A minibinder against a nucleoside 2-deoxyribosyltransferase

A phenylalanine, flanked in its loop by an aspartate and an arginine, was the most distinctive residue of this site on the nucleoside 2-deoxyribosyltransferase from Thermodesulfobacteriota. The binder was an 87-residue miniprotein of helices and strands. All structures and effects on binding described here were computed, not measured.

Target sequence: MRFRTKMYKVYLASPLGFSPELKSYRDEIKSRLSELGCAVLDPWEGPFRPAIEEASEVQDWSARTAAFKQIATQIGKANEEMIRCCDLVLGVLDGSEVDSGTASEIGFAAALGKKCYGLRTDFRNCGDFDGIPINLQVLYWIESSGGRLFGRIEEISLP

Starting binder: DAFENYLRFVANLPPRQRRKALKDFRDVKSDEQFKAVLRDQVKRYRERNGPRRPIFLYSSDLVLVESEDGKTVRLTSRSGGTLTVRL

A model of the two together, with the target as the first chain:
């Protein structure tokens, strides 16, 4: 058995907070990362739900959209800070396409020199060419950063 | 028919999300073809992931989850509620 001398902070880039149906899957991924001795930075655990709920009840279209713009900016700033503070990124890449927020966060993290990994439990290829599993640019960011794709939660292995 | 219900269900999604939800079904013309695609997705998910109950993101706004007994799937969206399909 080999022990790391450093506990990694892993930014979990994912669309998995959009639906309550995905909570158990998100938790399973976080459990795996905890088993590996990682601290998880999960953007879906942020403090924004009350503000989102309040904004969704605003009747006036102009006021509602302004409130959502403010919240979106705050979320974006919080996510940027977590990515800048993380040691590495794990992106959840399931779906008919890679989620645009996830793809954007991977590109940003790669540009900062963060090692980026991907989890794609989805068997469907959604890449640009036959045999390419995901968008070719997202794949490039992951591999050029020194990371890789994992096909199953159990296969996740970090340095 | 289950496919017509699916088409009505996804019609309420934002246009980009609707396109993602229809990607795997572009050649489907009948209810049985629709269910065949769903059965194949469940089968291939299990081949890749073992006994884990299949869960798919068609988009950030549309998620498919297989029931515990394996005889139905539930499609859930933030914008459109839930649709159940018997396989």
């Amino acid at each position: 058995m080999r022990f790391r001398t450093k506990m990694y902070k892993v930014y979990l880039a994912s669309p998995l907070g959009f639906s309550p149906e995905l909570k158990s899957y998100r938790d399973e991924i976080k459990s795996r990362l905890s088993e590996l001795g990682c601290a998880v930075l999960d953007p879906w655990e942020g403090p924004f739900r009350p503000a989102i709920e309040e904004a969704s009840e605003v009747q006036d279209w102009s006021a509602r959209t302004a409130a959502f713009k403010q919240i979106a900016t705050q979320i974006g700033k919080a996510n940027e800070e977590m990515i800048r503070c993380c040691d590495l990124v794990l992106g959840v890449l399931d779906g008919s396409e890679v989620d645009s927020g996830t793809a954007s966060e991977i590109g940003f993290a790669a540009a900062l020199g963060k090692k980026c990994y991907g989890l794609r439990t989805d068997f469907r290829n959604c890449g640009d060419f036959d045999g390419i599993p995901i968008n070719l640019q997202v794949l490039y960011w992951i591999e050029s950063s020194g990371g890789r794709l994992f096909g199953r939660i159990e296969e996740i292995s970090l340095p | 028919d289950a496919f017509e219900n699916y088409l009505r269900f996804v019609a309420n999604l934002p246009p980009r999300q609707r396109r993602k939800a229809l990607k795997d079904f572009r050649d489907v013309k009948s209810d049985e073809q629709f269910k065949a695609v769903l059965r194949d997705q469940v089968k291939r998910y299990r081949e890749r992931n073992g006994p884990r109950r299949p869960i798919f993101l068609y988009s950030s706004d549309l998620v498919l989850v297989e029931s515990e007994d394996g005889k139905t799937v539930r499609l859930t969206s933030r914008s459109g509620g839930t649709l159940t399909v018997r396989l």

That phenylalanine was the target's F123, and the binder's third helix lay against it through Q41, R44 and R48. The second helix faced the target's S96 and E97, and the first strand made backbone hydrogen bonds to S96 and R124. The following strands and loops covered the target's F18, E21 and L22. Each candidate was made from the best design so far, the baseline, and compared with it.

The first candidate, K20L+K23Q, ranked better than the start. In the binder's second helix, K20 had formed a salt bridge with the target's E97, and K23 a hydrogen bond to the backbone of S96. Leucine lay against both target residues, while glutamine only grazed S96. Nonpolar contact may have been worth more here than a second salt bridge to E97, which the binder's R16 already served, though this candidate could not separate the swaps. Both were carried forward.

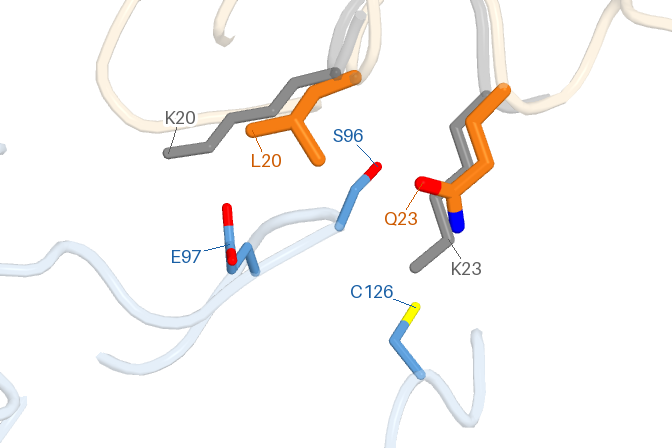
K20L+K23Q beside the target's S96, E97 and C126, with old side chains in gray, new ones in orange and target residues in blue. Here and below, any dashes link polar atoms that lie close in one sampled model; only those that persist from model to model count as bonds in the text.

With S59T, predicted affinity was much higher. In the binder's first strand, serine had brushed the target's F18 and G95, and threonine hardly reached S96, so direct contact explained little. Next door, the binder's Y58 settled against the target's R124, although its L57 left L22 and its S60 lost a hydrogen bond to D99. Beta-branched residues favor strands, so threonine may have steadied this one. The baseline now carried K20L+K23Q+S59T.

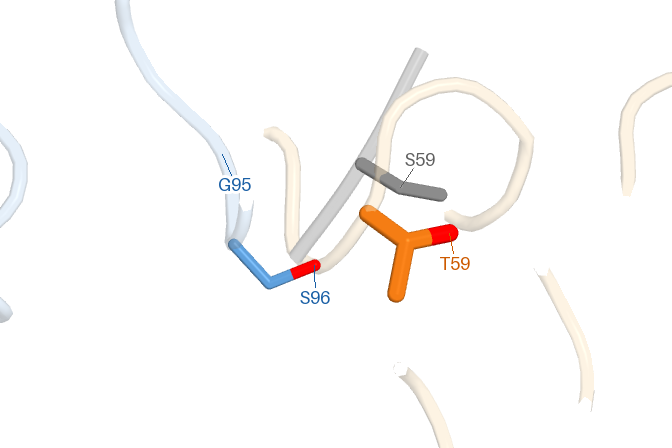
S59T with the target's G95 and S96.

Q41N made predicted binding much weaker. The shorter amide, in the binder's third helix, still rested on the target's F123. Elsewhere the binder's R78 gained a salt bridge to the target's D99, while its R52 lost one to E28. Asparagine suits helices less well than glutamine, which may have contributed, but the local contacts did not account for the drop.

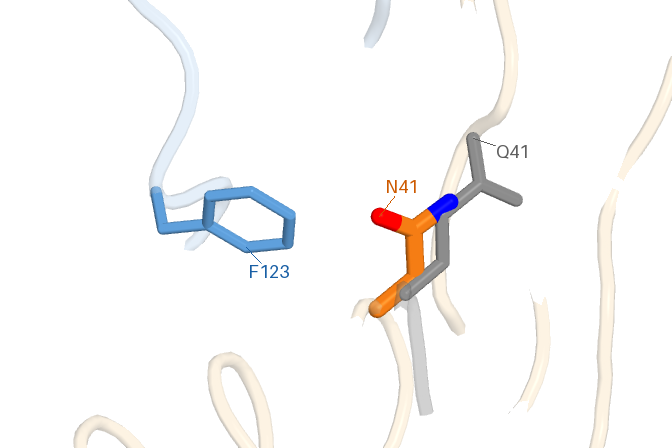
Q41N with the target's F123.

N49T+V73A ranked far worse, and the binder could no longer be placed reliably on the target. Its N49, in the third helix, had hydrogen-bonded to the backbone of the target's T121, while V73, in the third strand, had no consistent contact. Threonine may have been too short for that bond, or alanine may have loosened the binder's fold.

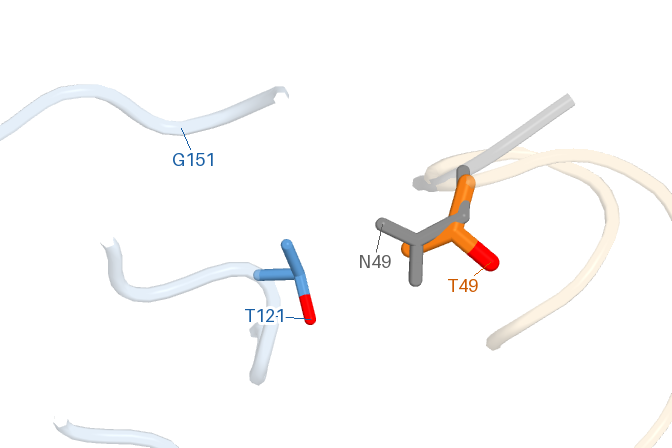
N49T with the target's T121 and G151.

Predicted affinity was much lower for Q41F+R74Q. The new ring lay on the target's F123, as glutamine had. In the binder's third strand, Q74 kept only a faint touch on the target's E21, where arginine had made a salt bridge, and the binder's R52 also let go of E28. The lost charge pairs offered a plausible explanation, leaving the ring's own effect unknown.

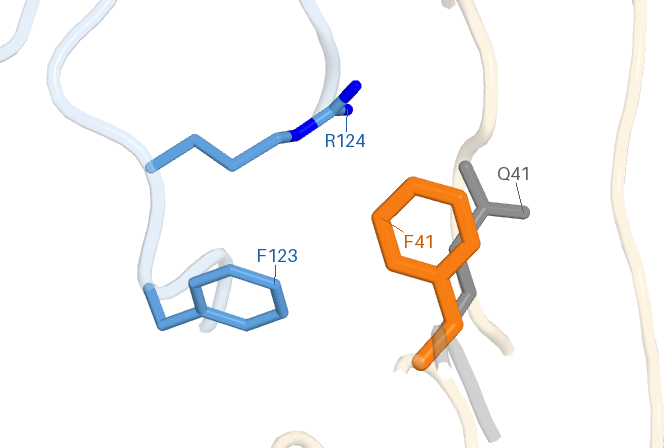
Q41F with the target's F123 and R124.

R44M also ranked far below the baseline. Methionine, like arginine, reached from the binder's third helix to the target's F123, but the binder's Y58 came away from R124. A guanidinium group can interact favorably with an aromatic ring and also suits this acidic neighborhood, so a similarly long, uncharged chain may have been an incomplete substitute.

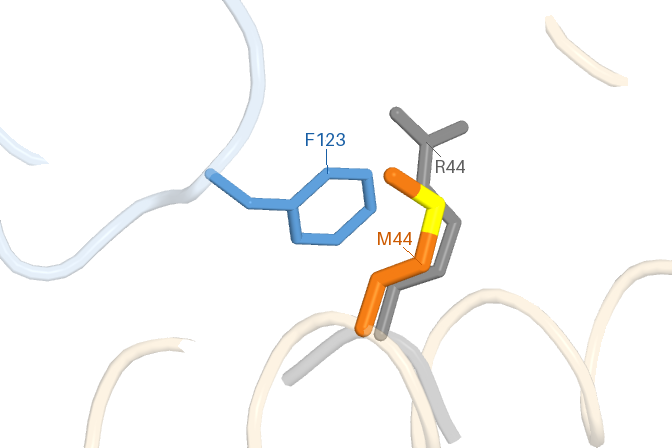
R44M with the target's F123.

Restoring lysine with L20K gave much weaker predicted binding. The salt bridge to the target's E97 returned in place of leucine's packing against S96 and E97, and the binder moved on the site. Its Y45 found the target's D122, but Q41 left F123 and R52 left E28. This single reversal showed that leucine mattered in the baseline, perhaps by helping to seat the whole binder.

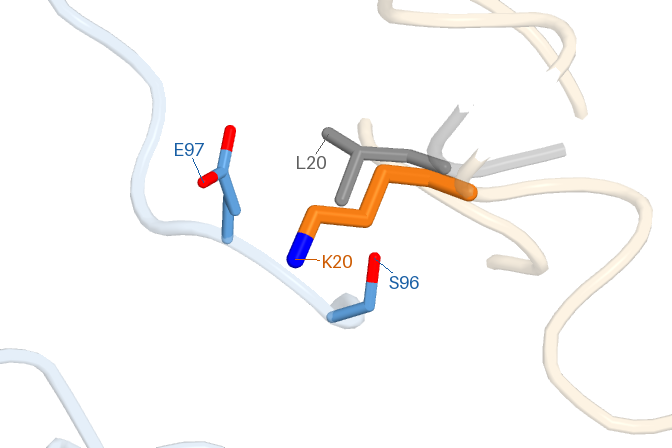
L20K with the target's S96 and E97.

For T76H, predicted affinity was far lower. Threonine, in the binder's third strand, had rested against the target's E21. Histidine kept that contact and added a hydrogen bond to S19, but the binder's L57 lost the target's F18, and Y58 lost both its backbone bond and its packing with R124. The larger side chain may have levered the first strand out of place.

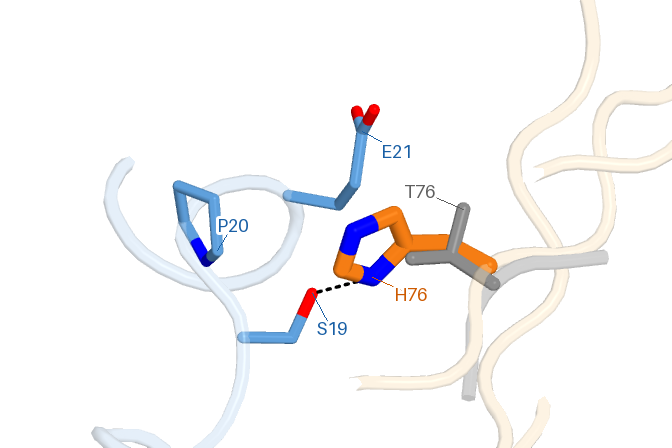
T76H with the target's S19, P20 and E21.

Q41G+V65R ranked worse. Glycine all but gave up the binder's contact with the target's F123, while arginine, in the second strand, turned valine's packing against the target's E21 into a salt bridge. The drop was milder than with asparagine or phenylalanine at 41, possibly because the new bridge compensated, but neither swap was tested alone.

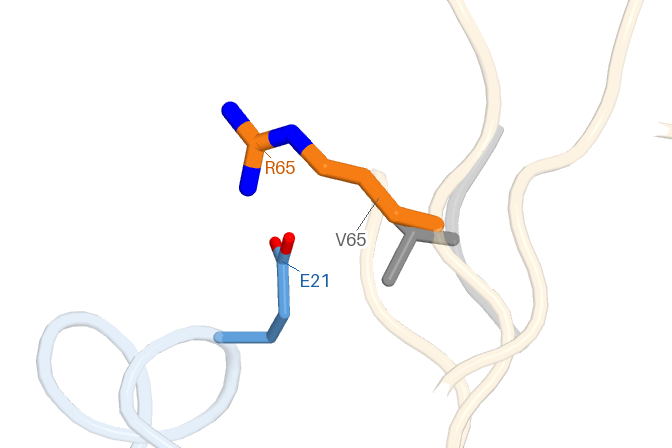
V65R with the target's E21.

Predicted binding was far weaker with R16K+R78F. Lysine preserved the salt bridge from the binder's second helix to the target's E97. The binder's loop residue R78 had lain against the target's F18, yet phenylalanine scarcely met it, and the binder's L57 and V63 lost F18 too. Uncovering that ring was a likely cost, though the blame could not be divided.

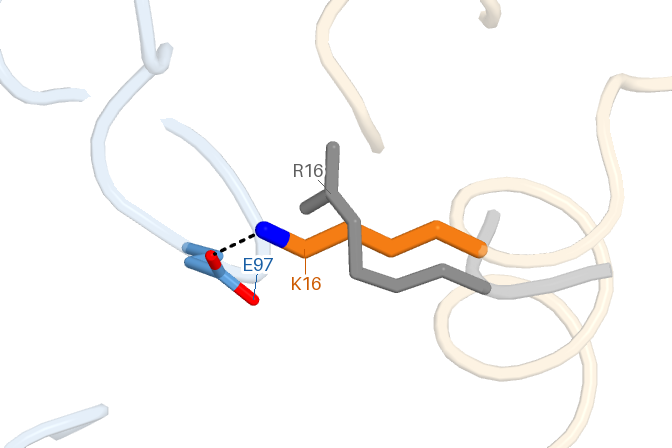
R16K with the target's E97.

Y58F+V65T ranked much worse. The binder's Y58 had made backbone hydrogen bonds to the target's S96 and R124 while leaning on R124. Phenylalanine was left only skimming them, and T65 nearly lost the target's E21. The binder's Q41 and R52 also parted from F123 and E28. Removing a hydroxyl cannot directly remove backbone bonds, so the pair probably changed how the strand sat.

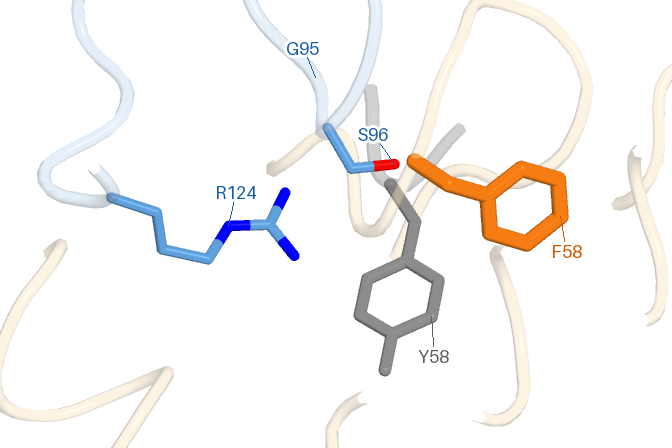
Y58F with the target's G95, S96 and R124.

F56T brought a much lower predicted affinity. In the binder's first strand, phenylalanine had only grazed the target's R124, and threonine made equally light contact with L22, D94 and D122. Yet the binder's L57 lost the target's F18 and D94, and R52 lost E28. The ring may have supported the binder's local structure more than it gripped the target.

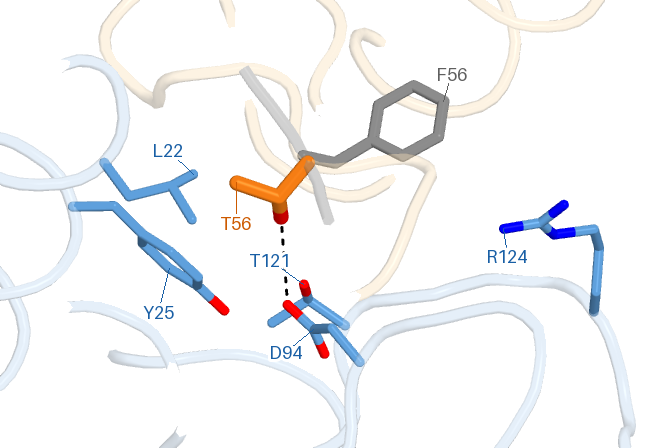
F56T with the target's L22, Y25, D94, T121 and R124.

R16K+Y45W fell far below the baseline in rank. Lysine again held the target's E97, and tryptophan, in the binder's third helix, lay against the target's F123, which tyrosine had hardly reached. Meanwhile the binder's Y58 lost its packing with R124, and V63 with F18. Both candidates carrying R16K had fared poorly, but each included another swap.

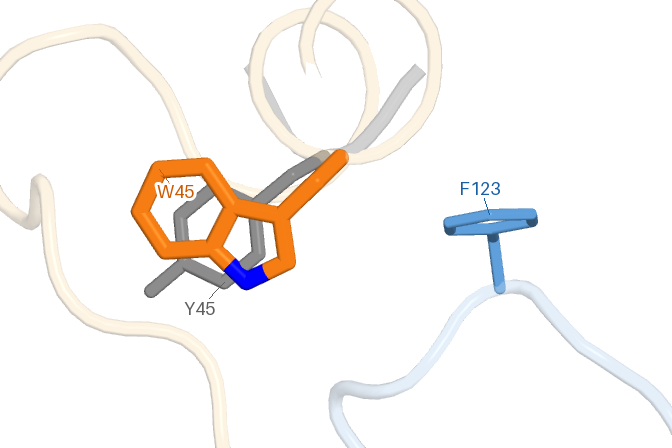
Y45W with the target's F123.

With Y58L, predicted binding was weaker. The binder kept its backbone hydrogen bonds to the target's S96 and R124, but leucine did not lie against R124 as tyrosine had. The binder's L57 regained the target's L22 without making up the difference. This single swap suggested that tyrosine's side chain added something beyond the backbone pairing.

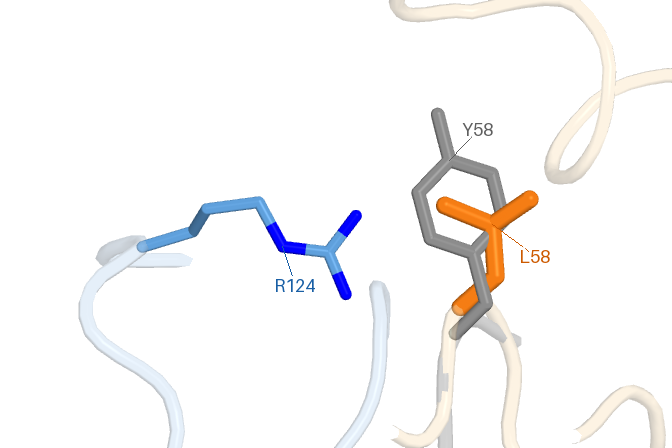
Y58L with the target's R124.

Q23A+Y58T ranked far worse. Alanine dropped the binder's light contact with the target's S96, and threonine kept the backbone bond to S96 but lost both interactions with R124. The binder sat differently, with L57 off the target's F18 and D94 and R52 off E28. Of the replacements at 58, only leucine had kept both backbone bonds, and it had cost least, though it was also the only one tested alone.

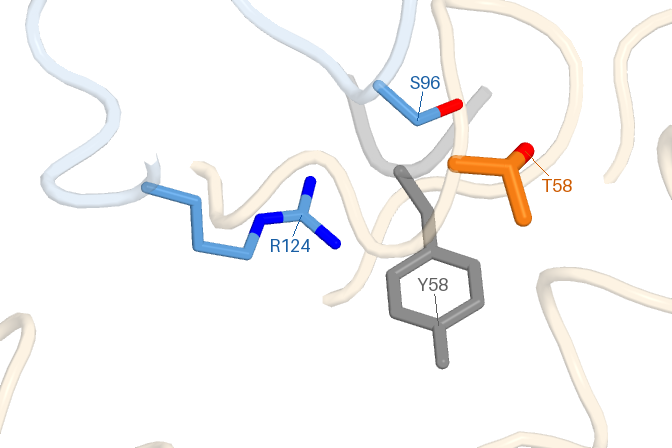
Y58T with the target's S96 and R124.

Predicted affinity was much lower with S60N+T76L. The binder's loop residue S60 had rested against the target's D99, and asparagine hydrogen-bonded to it and reached P15. Leucine, like threonine, stayed against the target's E21. However, the binder's Y58 lost its backbone bonds to S96 and R124, and L57 lost F18. This resembled T76H, suggesting again that bulk at 76 disturbed the first strand, although S60N could have contributed.

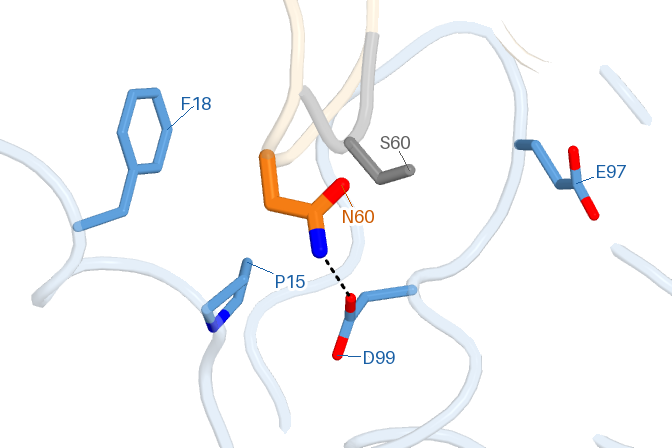
S60N with the target's P15, F18, E97 and D99.

R16A+D61L ranked worse. Alanine removed the binder's salt bridge to the target's E97, and leucine, in the loop after the first strand, made as little contact with the target's F18 as aspartate had. The binder's Y45 gained a hydrogen bond to the target's T121. The missing bridge was a plausible cost, but the R16K candidates had kept it and fared worse, so it could not explain all these results.

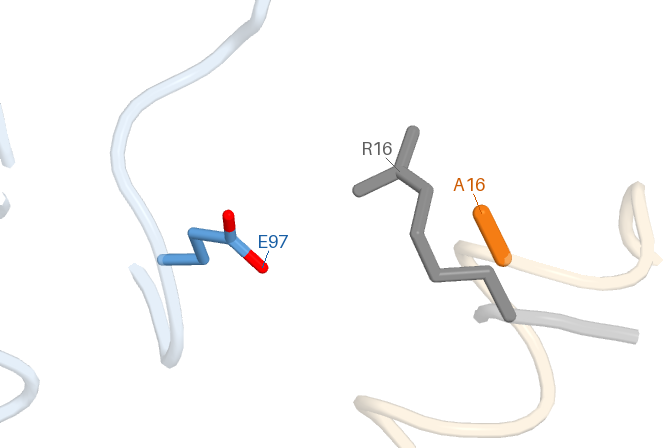
R16A with the target's E97.

The best design was therefore K20L+K23Q+S59T, which ranked far better than the start and had a confidently predicted interface.

Final binder: DAFENYLRFVANLPPRQRRLALQDFRDVKSDEQFKAVLRDQVKRYRERNGPRRPIFLYTSDLVLVESEDGKTVRLTSRSGGTLTVRL

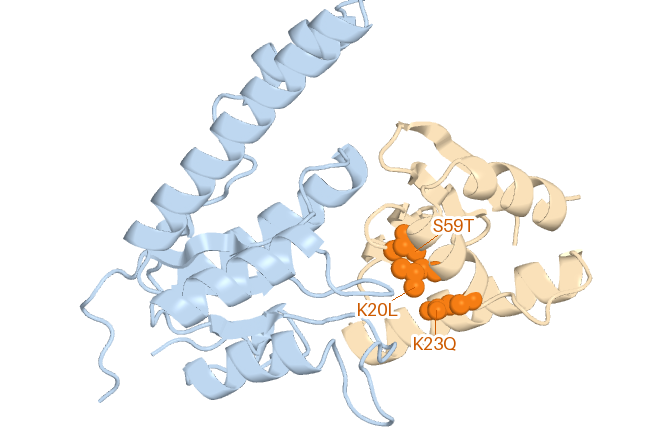
The final complex, with the target in pale blue, the binder in pale orange and the side chains that differ from the start as orange spheres.

For this target, the predictions favored a well-seated first strand, with the binder's Y58 bonded through its backbone to the target's S96 and R124 and lying against R124. Around it they favored aromatic F56 and beta-branched T59, with L57, V63 and R78 covering the target's F18. Against the target's S96 and E97, nonpolar leucine was preferred to lysine at binder position 20.

The favored third helix kept Q41, R44 and R48 around the target's F123, with R48 and N49 bonding to that loop's backbone. Salt bridges joined the binder's R16, R52 and R74 to the target's E97, E28 and E21, and its D24 to R124, though none was tested by a single swap. The predictions argued against a larger residue at binder position 76, a smaller one at 56 or 58, and an uncharged one at 44. They also gave no advantage to new hydrogen bonds or aromatic contacts that came at the expense of the first strand's hold on the target.